Interviewer: This site on an archaeal inosine-5'-monophosphate dehydrogenase mixes hydrophobic side chains with charged ones, so a binder must cover greasy surface without stranding charges away from water.

The target is: MYRVKTGFTVGDAMTLNPITISPDKTLREAGKIMAKEHVGALLVKEQEKIVGILTEQDIVRKAVAVLGNPANRKIKEIMATELVTTTPEEDIFEAIRIMRDYNIRHLPVLHENKFIGLVTLKDILKIEPDLYEILVENIELREAERKPVK

The starting minibinder, 93 residues long, is: DEEDRIRRRRRRRRRRRRRRRRGAEYYRQRIMLILELLRLIVNQYGSDGGNPELIEALREIIAEFDEKLAHVSTASELKRLADELMRKLRELR

A model of the two together, with the target as the first chain:
Amino acid sequence: MYRVKTGFTVGDAMTLNPITISPDKTLREAGKIMAKEHVGALLVKEQEKIVGILTEQDIVRKAVAVLGNPANRKIKEIMATELVTTTPEEDIFEAIRIMRDYNIRHLPVLHENKFIGLVTLKDILKIEPDLYEILVENIELREAERKPVK
Amino acid sequence: DEEDRIRRRRRRRRRRRRRRRRGAEYYRQRIMLILELLRLIVNQYGSDGGNPELIEALREIIAEFDEKLAHVSTASELKRLADELMRKLRELR
């Protein structure tokens, strides 16, 4: 159980102010935001509290694959509510292990009990630019990648 | 005030010296980080991925370098191993 200290923290890699959505919105509305913003997950916010996370995988596996009319279902019916989180001070090595151990690609970041960011597999890969280039070009990553727009 | 300025200057110098003096620990941690990233990729894309040949190549690389990492200890050995790892990954492009 060797703790690696890379010198890069979750705070260095994370996306600040991740996109949020109400649990009372529909999966269609969530999908439009994911497509527009080129993100694979949304934090679900009710009032000023994060109550869950919704991913593209959740939409496919829990709604599209199972329900006859998934687009009109509400986010709260599908979202994950048991959140695994990290802190901005955590080393990215541990964030990678958490993602693997819990089989997740999106890890919400807490500071003083408030959600301040989201760290993703894509964020972490950018710390190793050579590796990022290899994987983006040679493997289809299921997380949405921002598409160039004119 | 002056002590704080001196302390900040000393911290900056130590950081620069560490970057130039890349020892065994630096290369070991770099290799371990890269391998952990590869494990995550294989875990997330290995059963559902669209490129099974790449995934299998990554599994082979992980196994090879886990074994090699266990048998090296010097900065020179570890640097060579890190360079070899990145070379093999670039060959997958």

How are variants judged?

Designer: All structures and binding outcomes here are computed predictions, not measurements. Each variant is compared with the parent sequence, the best design so far, and only an improvement is carried forward.

Interviewer: What does L40V+Q44M do in the binder's second helix?

Designer: It is predicted to diminish binding. The shorter Val40 keeps target Arg100 and Leu121 but loses Ile96 and Met99. Met44 gives up glutamine's side-chain hydrogen bonds while packing against target Met99, Ile104 and Arg105. Either substitution could be responsible.

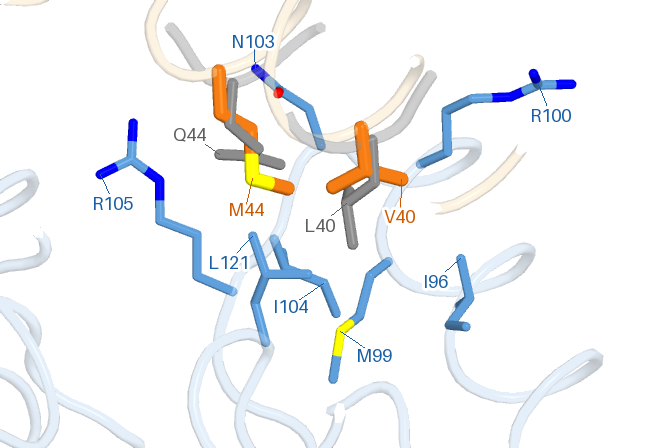
L40V+Q44M near target Ile96, Met99 and Arg105, with old side chains gray, new ones orange and target residues blue. Only one of the repeated predictions is pictured each time, with dashes for its possible hydrogen bonds; the discussion ignores those that don't recur across predictions.

Interviewer: And E36Y+R39V+N43E, along the same helix?

Designer: The modelled interaction gets weaker. Tyr36 still lies against target Phe93 and Ile96 but cannot make glutamate's salt bridge to Arg100. Binder Glu43 takes over that bridge in a shifted pose, apparently without compensating.

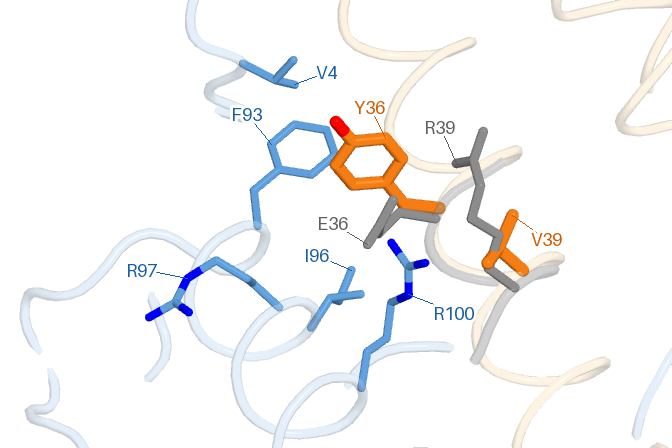
E36Y+R39V beside target Phe93, Ile96 and Arg100.

Interviewer: How about E36D+R39H?

Designer: That is far inferior by the score. Asp36, one carbon shorter, pairs with target Arg3 instead of Arg100 and leaves Ile96 and Arg97. His39 only grazes target Arg100, and the binder shifts.

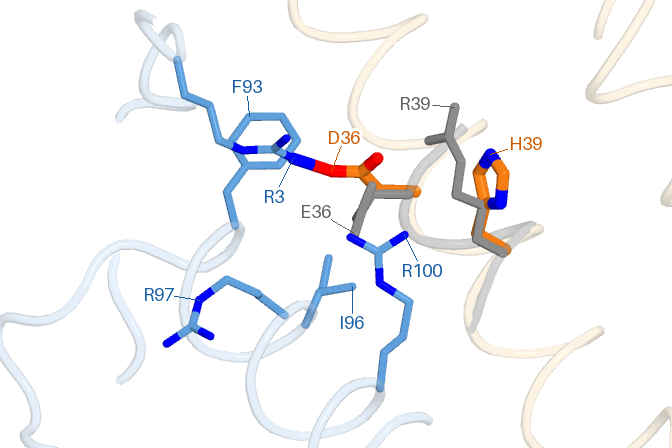
E36D+R39H with target Arg3, Phe93 and Arg100.

Interviewer: What happens with I34V+E36A+L38N?

Designer: The modelled interaction gets much weaker. Ala36 has no charge to offer target Arg100, a plausible cost. As the pose moves, Val34 meets target Glu128, while Asn38, like the leucine before it, hardly reaches target Leu131.

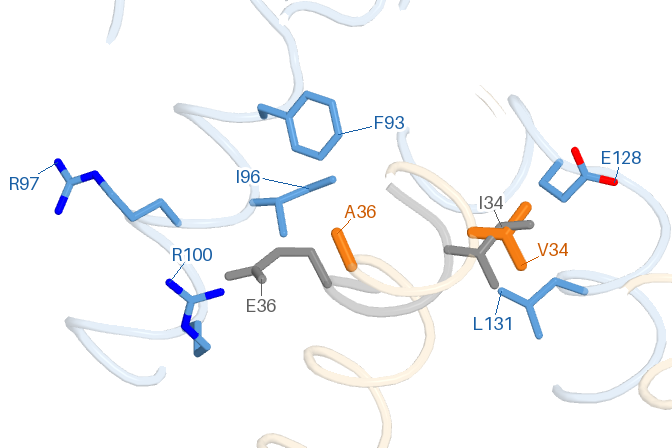
I34V+E36A among target Phe93, Arg100 and Glu128.

Interviewer: And E36D+L40F?

Designer: It is predicted to diminish binding sharply. Here Asp36 keeps the bridge to target Arg100, but neither it nor Phe40 retains contact with target Ile96. That suggests fit matters as well as charge.

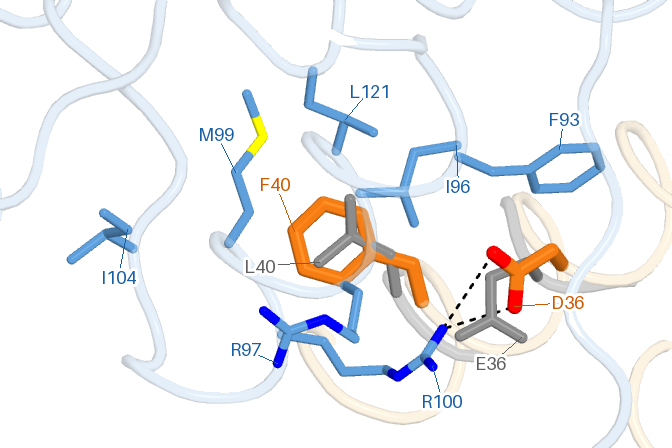
E36D+L40F around target Ile96, Met99 and Arg100.

Interviewer: What about L40S+R90K, which also involves the fourth helix?

Designer: By the score, it is inferior. Small, polar Ser40 keeps only target Leu121 among leucine's partners, probably leaving hydrophobic surface poorly covered. Lys90 rests on target Ile134 without arginine's salt bridge to Asp130, and the pose changes.

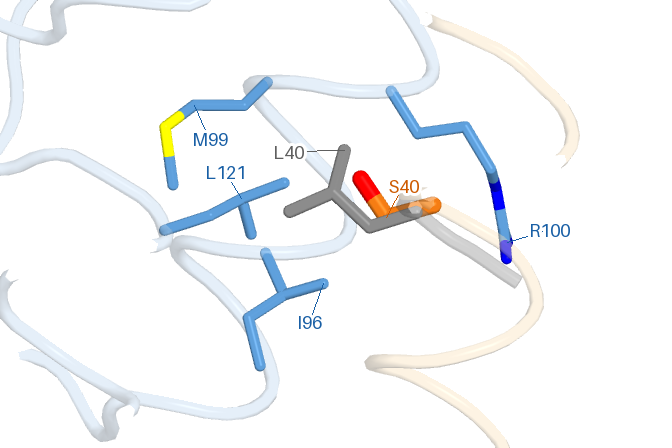
L40S facing target Ile96, Met99, Arg100 and Leu121.

Interviewer: How does Q29R+L37I+L40H fare?

Designer: The modelled interaction weakens, and the binder moves. Arg29 leaves target Val4 to hydrogen-bond with the Lys5 backbone. Ile37 trades target Ile96 for Leu125. His40 loses target Arg100 and puts a polar ring among hydrophobic residues, which may be unfavorable.

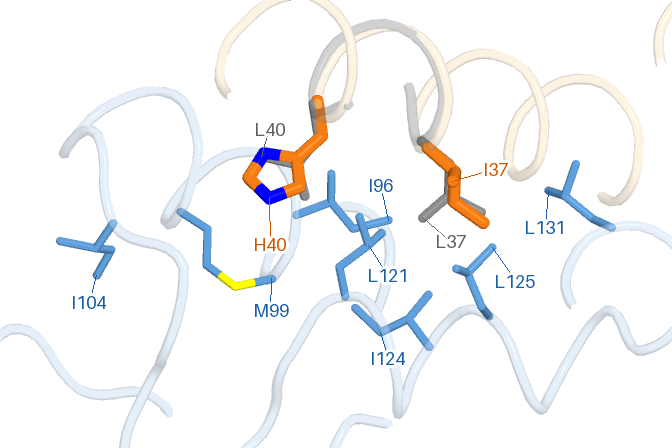
L37I+L40H with target Ile96, Leu121 and Leu125.

Interviewer: And Q44N+L92I?

Designer: Predicted binding is essentially unchanged, so the parent sequence stays. Asn44 rearranges glutamine's hydrogen bonding, reaching the backbones of target Met99 and Ile104, perhaps an even exchange. Binder position 92 only brushes target Asn138 with either side chain.

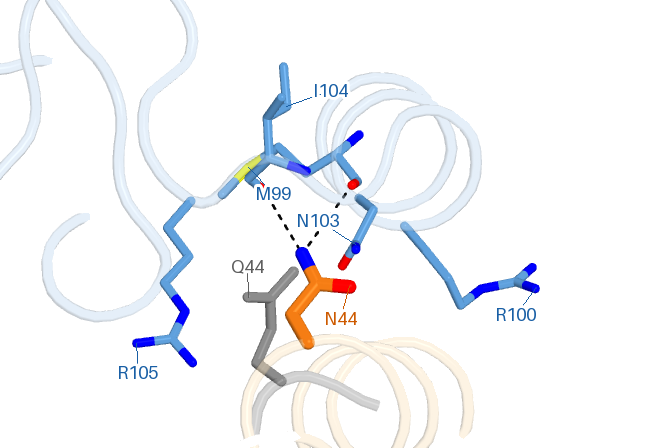
Q44N near target Met99, Asn103, Ile104 and Arg105.

Interviewer: What comes of R30H+E36I?

Designer: This pair is predicted to diminish binding. His30 reduces a salt bridge with target Glu128 to a hydrogen bond. Ile36 contacts target Phe93 and Ile96 but cannot pair with Arg100. The pose shifts, and the lost charge pairing is a likely cost.

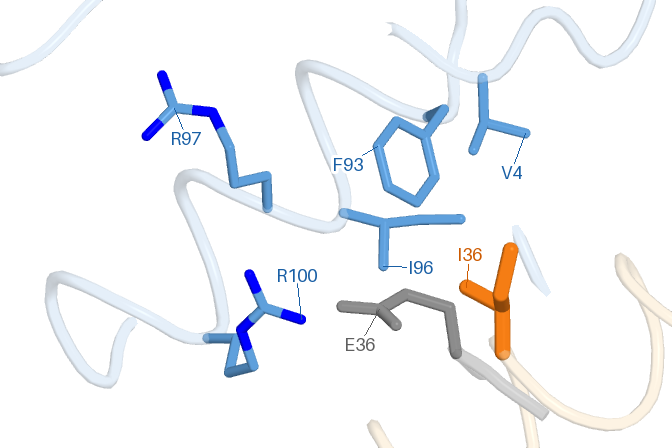
E36I beside target Phe93, Ile96 and Arg100.

Interviewer: And D48Y+I55L+L58I, spanning the second and third helices?

Designer: It is inferior by the score. Tyr48 forfeits aspartate's salt bridge to target Arg61 and makes only glancing contacts in return. Binder positions 55 and 58 have little contact before or after, though they could affect the fold.

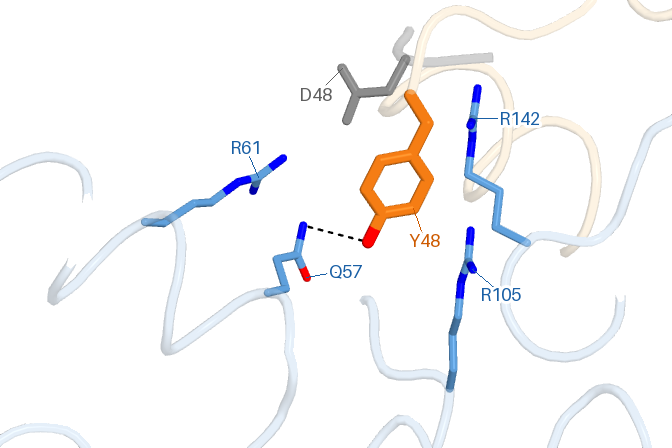
D48Y near target Gln57, Arg61 and Arg105.

Interviewer: What does D48H+R93Y do?

Designer: It weakens the modelled interaction. His48 also loses target Arg61. At the binder's tail, Tyr93 lies against target Asn138, whereas arginine bridged to Glu133 and Glu137. Added hydrophobic contacts elsewhere seem insufficient to replace those charge pairs.

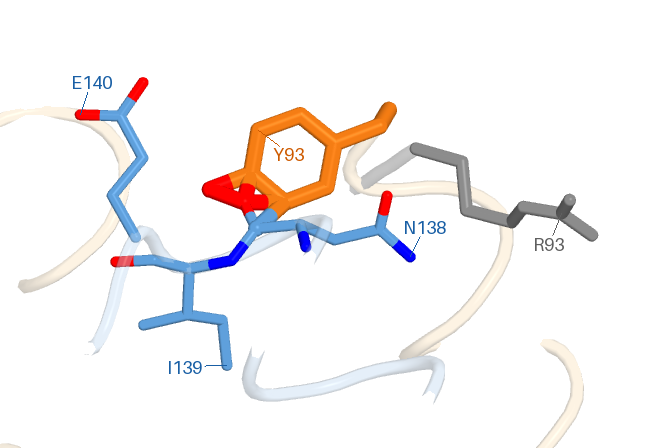
R93Y near target Asn138, Ile139 and Glu140, with the old binder laid onto the new pose.

Interviewer: How about E36A+L38F+L89F?

Designer: The variant is inferior by the score. Both phenylalanines settle against target Leu131, which the leucines scarcely reached, and Phe89 also covers Ile134 and Leu135. But in the shifted pose Ala36 keeps only target Phe93, a loss that may outweigh those gains.

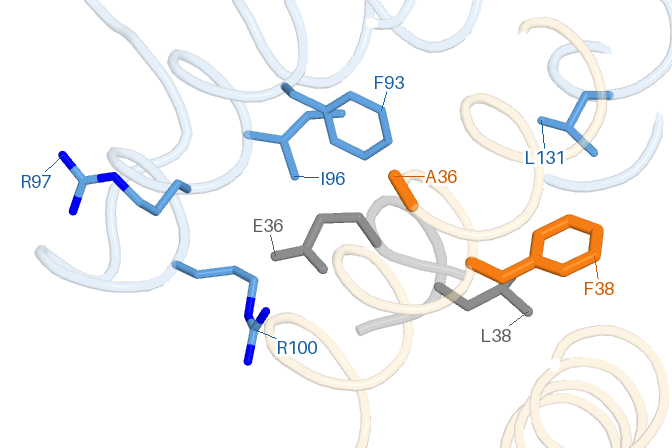
E36A+L38F with target Phe93, Arg100 and Leu131.

Interviewer: And Q44L+L54F?

Designer: It is predicted to boost binding and becomes the parent sequence. Leu44 sheds glutamine's hydrogen bonds but lies against target Asn103 and Arg105, while binder Asn43 gains hydrogen bonds to Asn103 and the Arg100 backbone. On the third helix, Phe54 adds target Leu135 to its contacts with Asn138 and Ile139. Greater hydrophobic burial may explain the gain, but neither substitution is isolated.

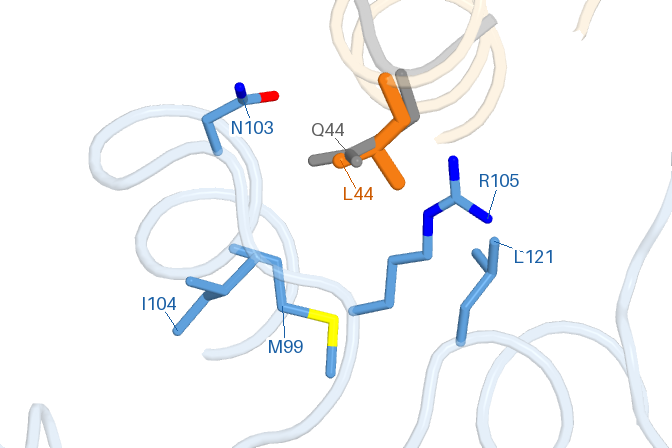
Q44L among target Met99, Asn103 and Arg105.

Interviewer: From that parent sequence, what about E36V+R39Y?

Designer: The modelled interaction becomes far weaker. Val36 retains only target Phe93, and Tyr39 moves from target Arg100 to Tyr2. Binder Leu40 also loses Arg100, so disengagement from that arginine is a plausible cause.

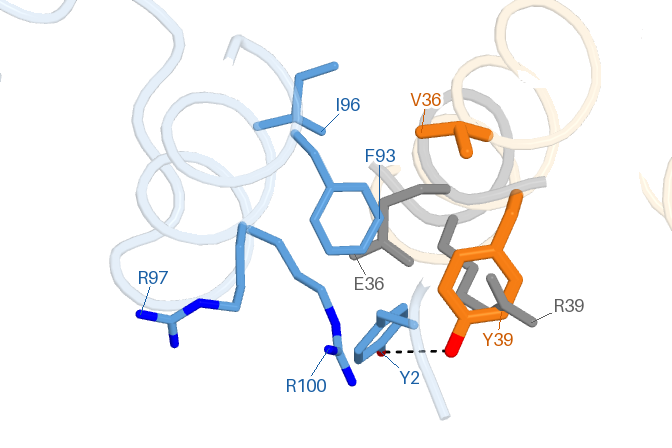
E36V+R39Y with target Tyr2, Phe93 and Arg100.

Interviewer: And Q29I+N43V+N51Y?

Designer: This is superior by the score and is carried forward. Ile29 contacts target Val4 and Thr6 rather than Val4 and Lys5. Val43 stays against target Arg100 without asparagine's hydrogen bonds. In a binder loop, Asn51 barely reached target Asn138, whereas Tyr51 covers Asn138 and Ile139 and hydrogen-bonds to the Glu140 backbone. Its reach may help, though the credit belongs to the combination.

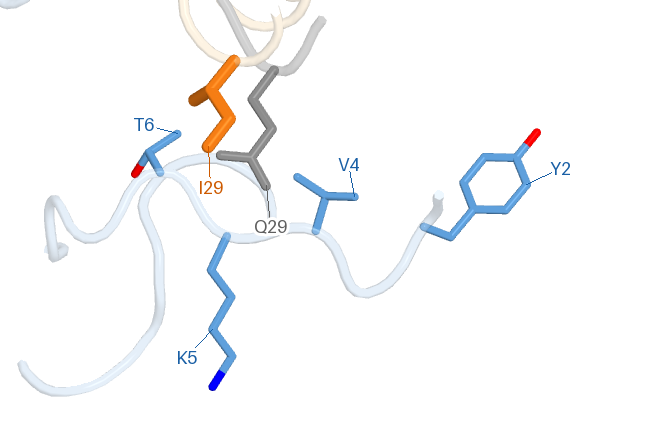
Q29I beside target Val4, Lys5 and Thr6.

Interviewer: Which design is best overall?

Designer: The one carrying Q29I+N43V+Q44L+N51Y+L54F, far superior to the start by the score, with a confidently predicted interface.

Its sequence is: DEEDRIRRRRRRRRRRRRRRRRGAEYYRIRIMLILELLRLIVVLYGSDGGYPEFIEALREIIAEFDEKLAHVSTASELKRLADELMRKLRELR

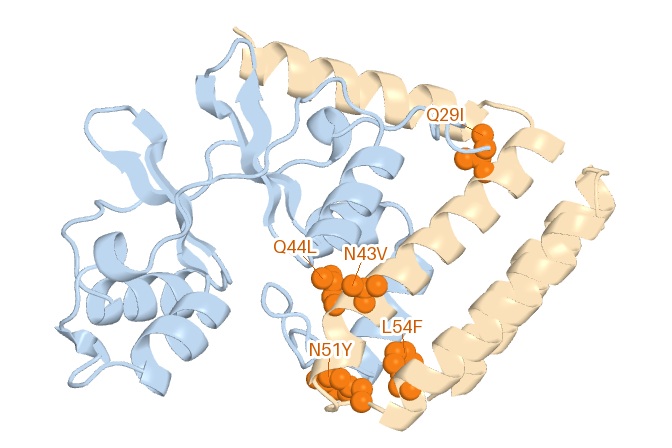
The final complex, with the target pale blue, the binder pale orange and side chains differing from the start as orange spheres.

Interviewer: So what does this target want from a binder?

Designer: The predictions favor a hydrophobic face on the second helix, with binder Leu37, Leu40 and Ile41 covering target Ile96, Met99, Leu121 and Leu131. Around it they favor charge pairs: binder Glu36 with target Arg100, Asp48 with target Arg61, Arg30 with target Glu128, and Arg90 with target Asp130. The unchanged first helix also contacts target Asp12, Met14 and Leu16 in the final model.

They also favor aliphatic side chains at binder positions 29, 43 and 44, together with aromatic rings at 51 and 54 against target Asn138 and Ile139. They argue against replacing binder Glu36, even with aspartate, making Leu40 smaller, polar or aromatic, or removing Asp48's charge. Every variant combines substitutions, so these preferences for individual positions remain inferences.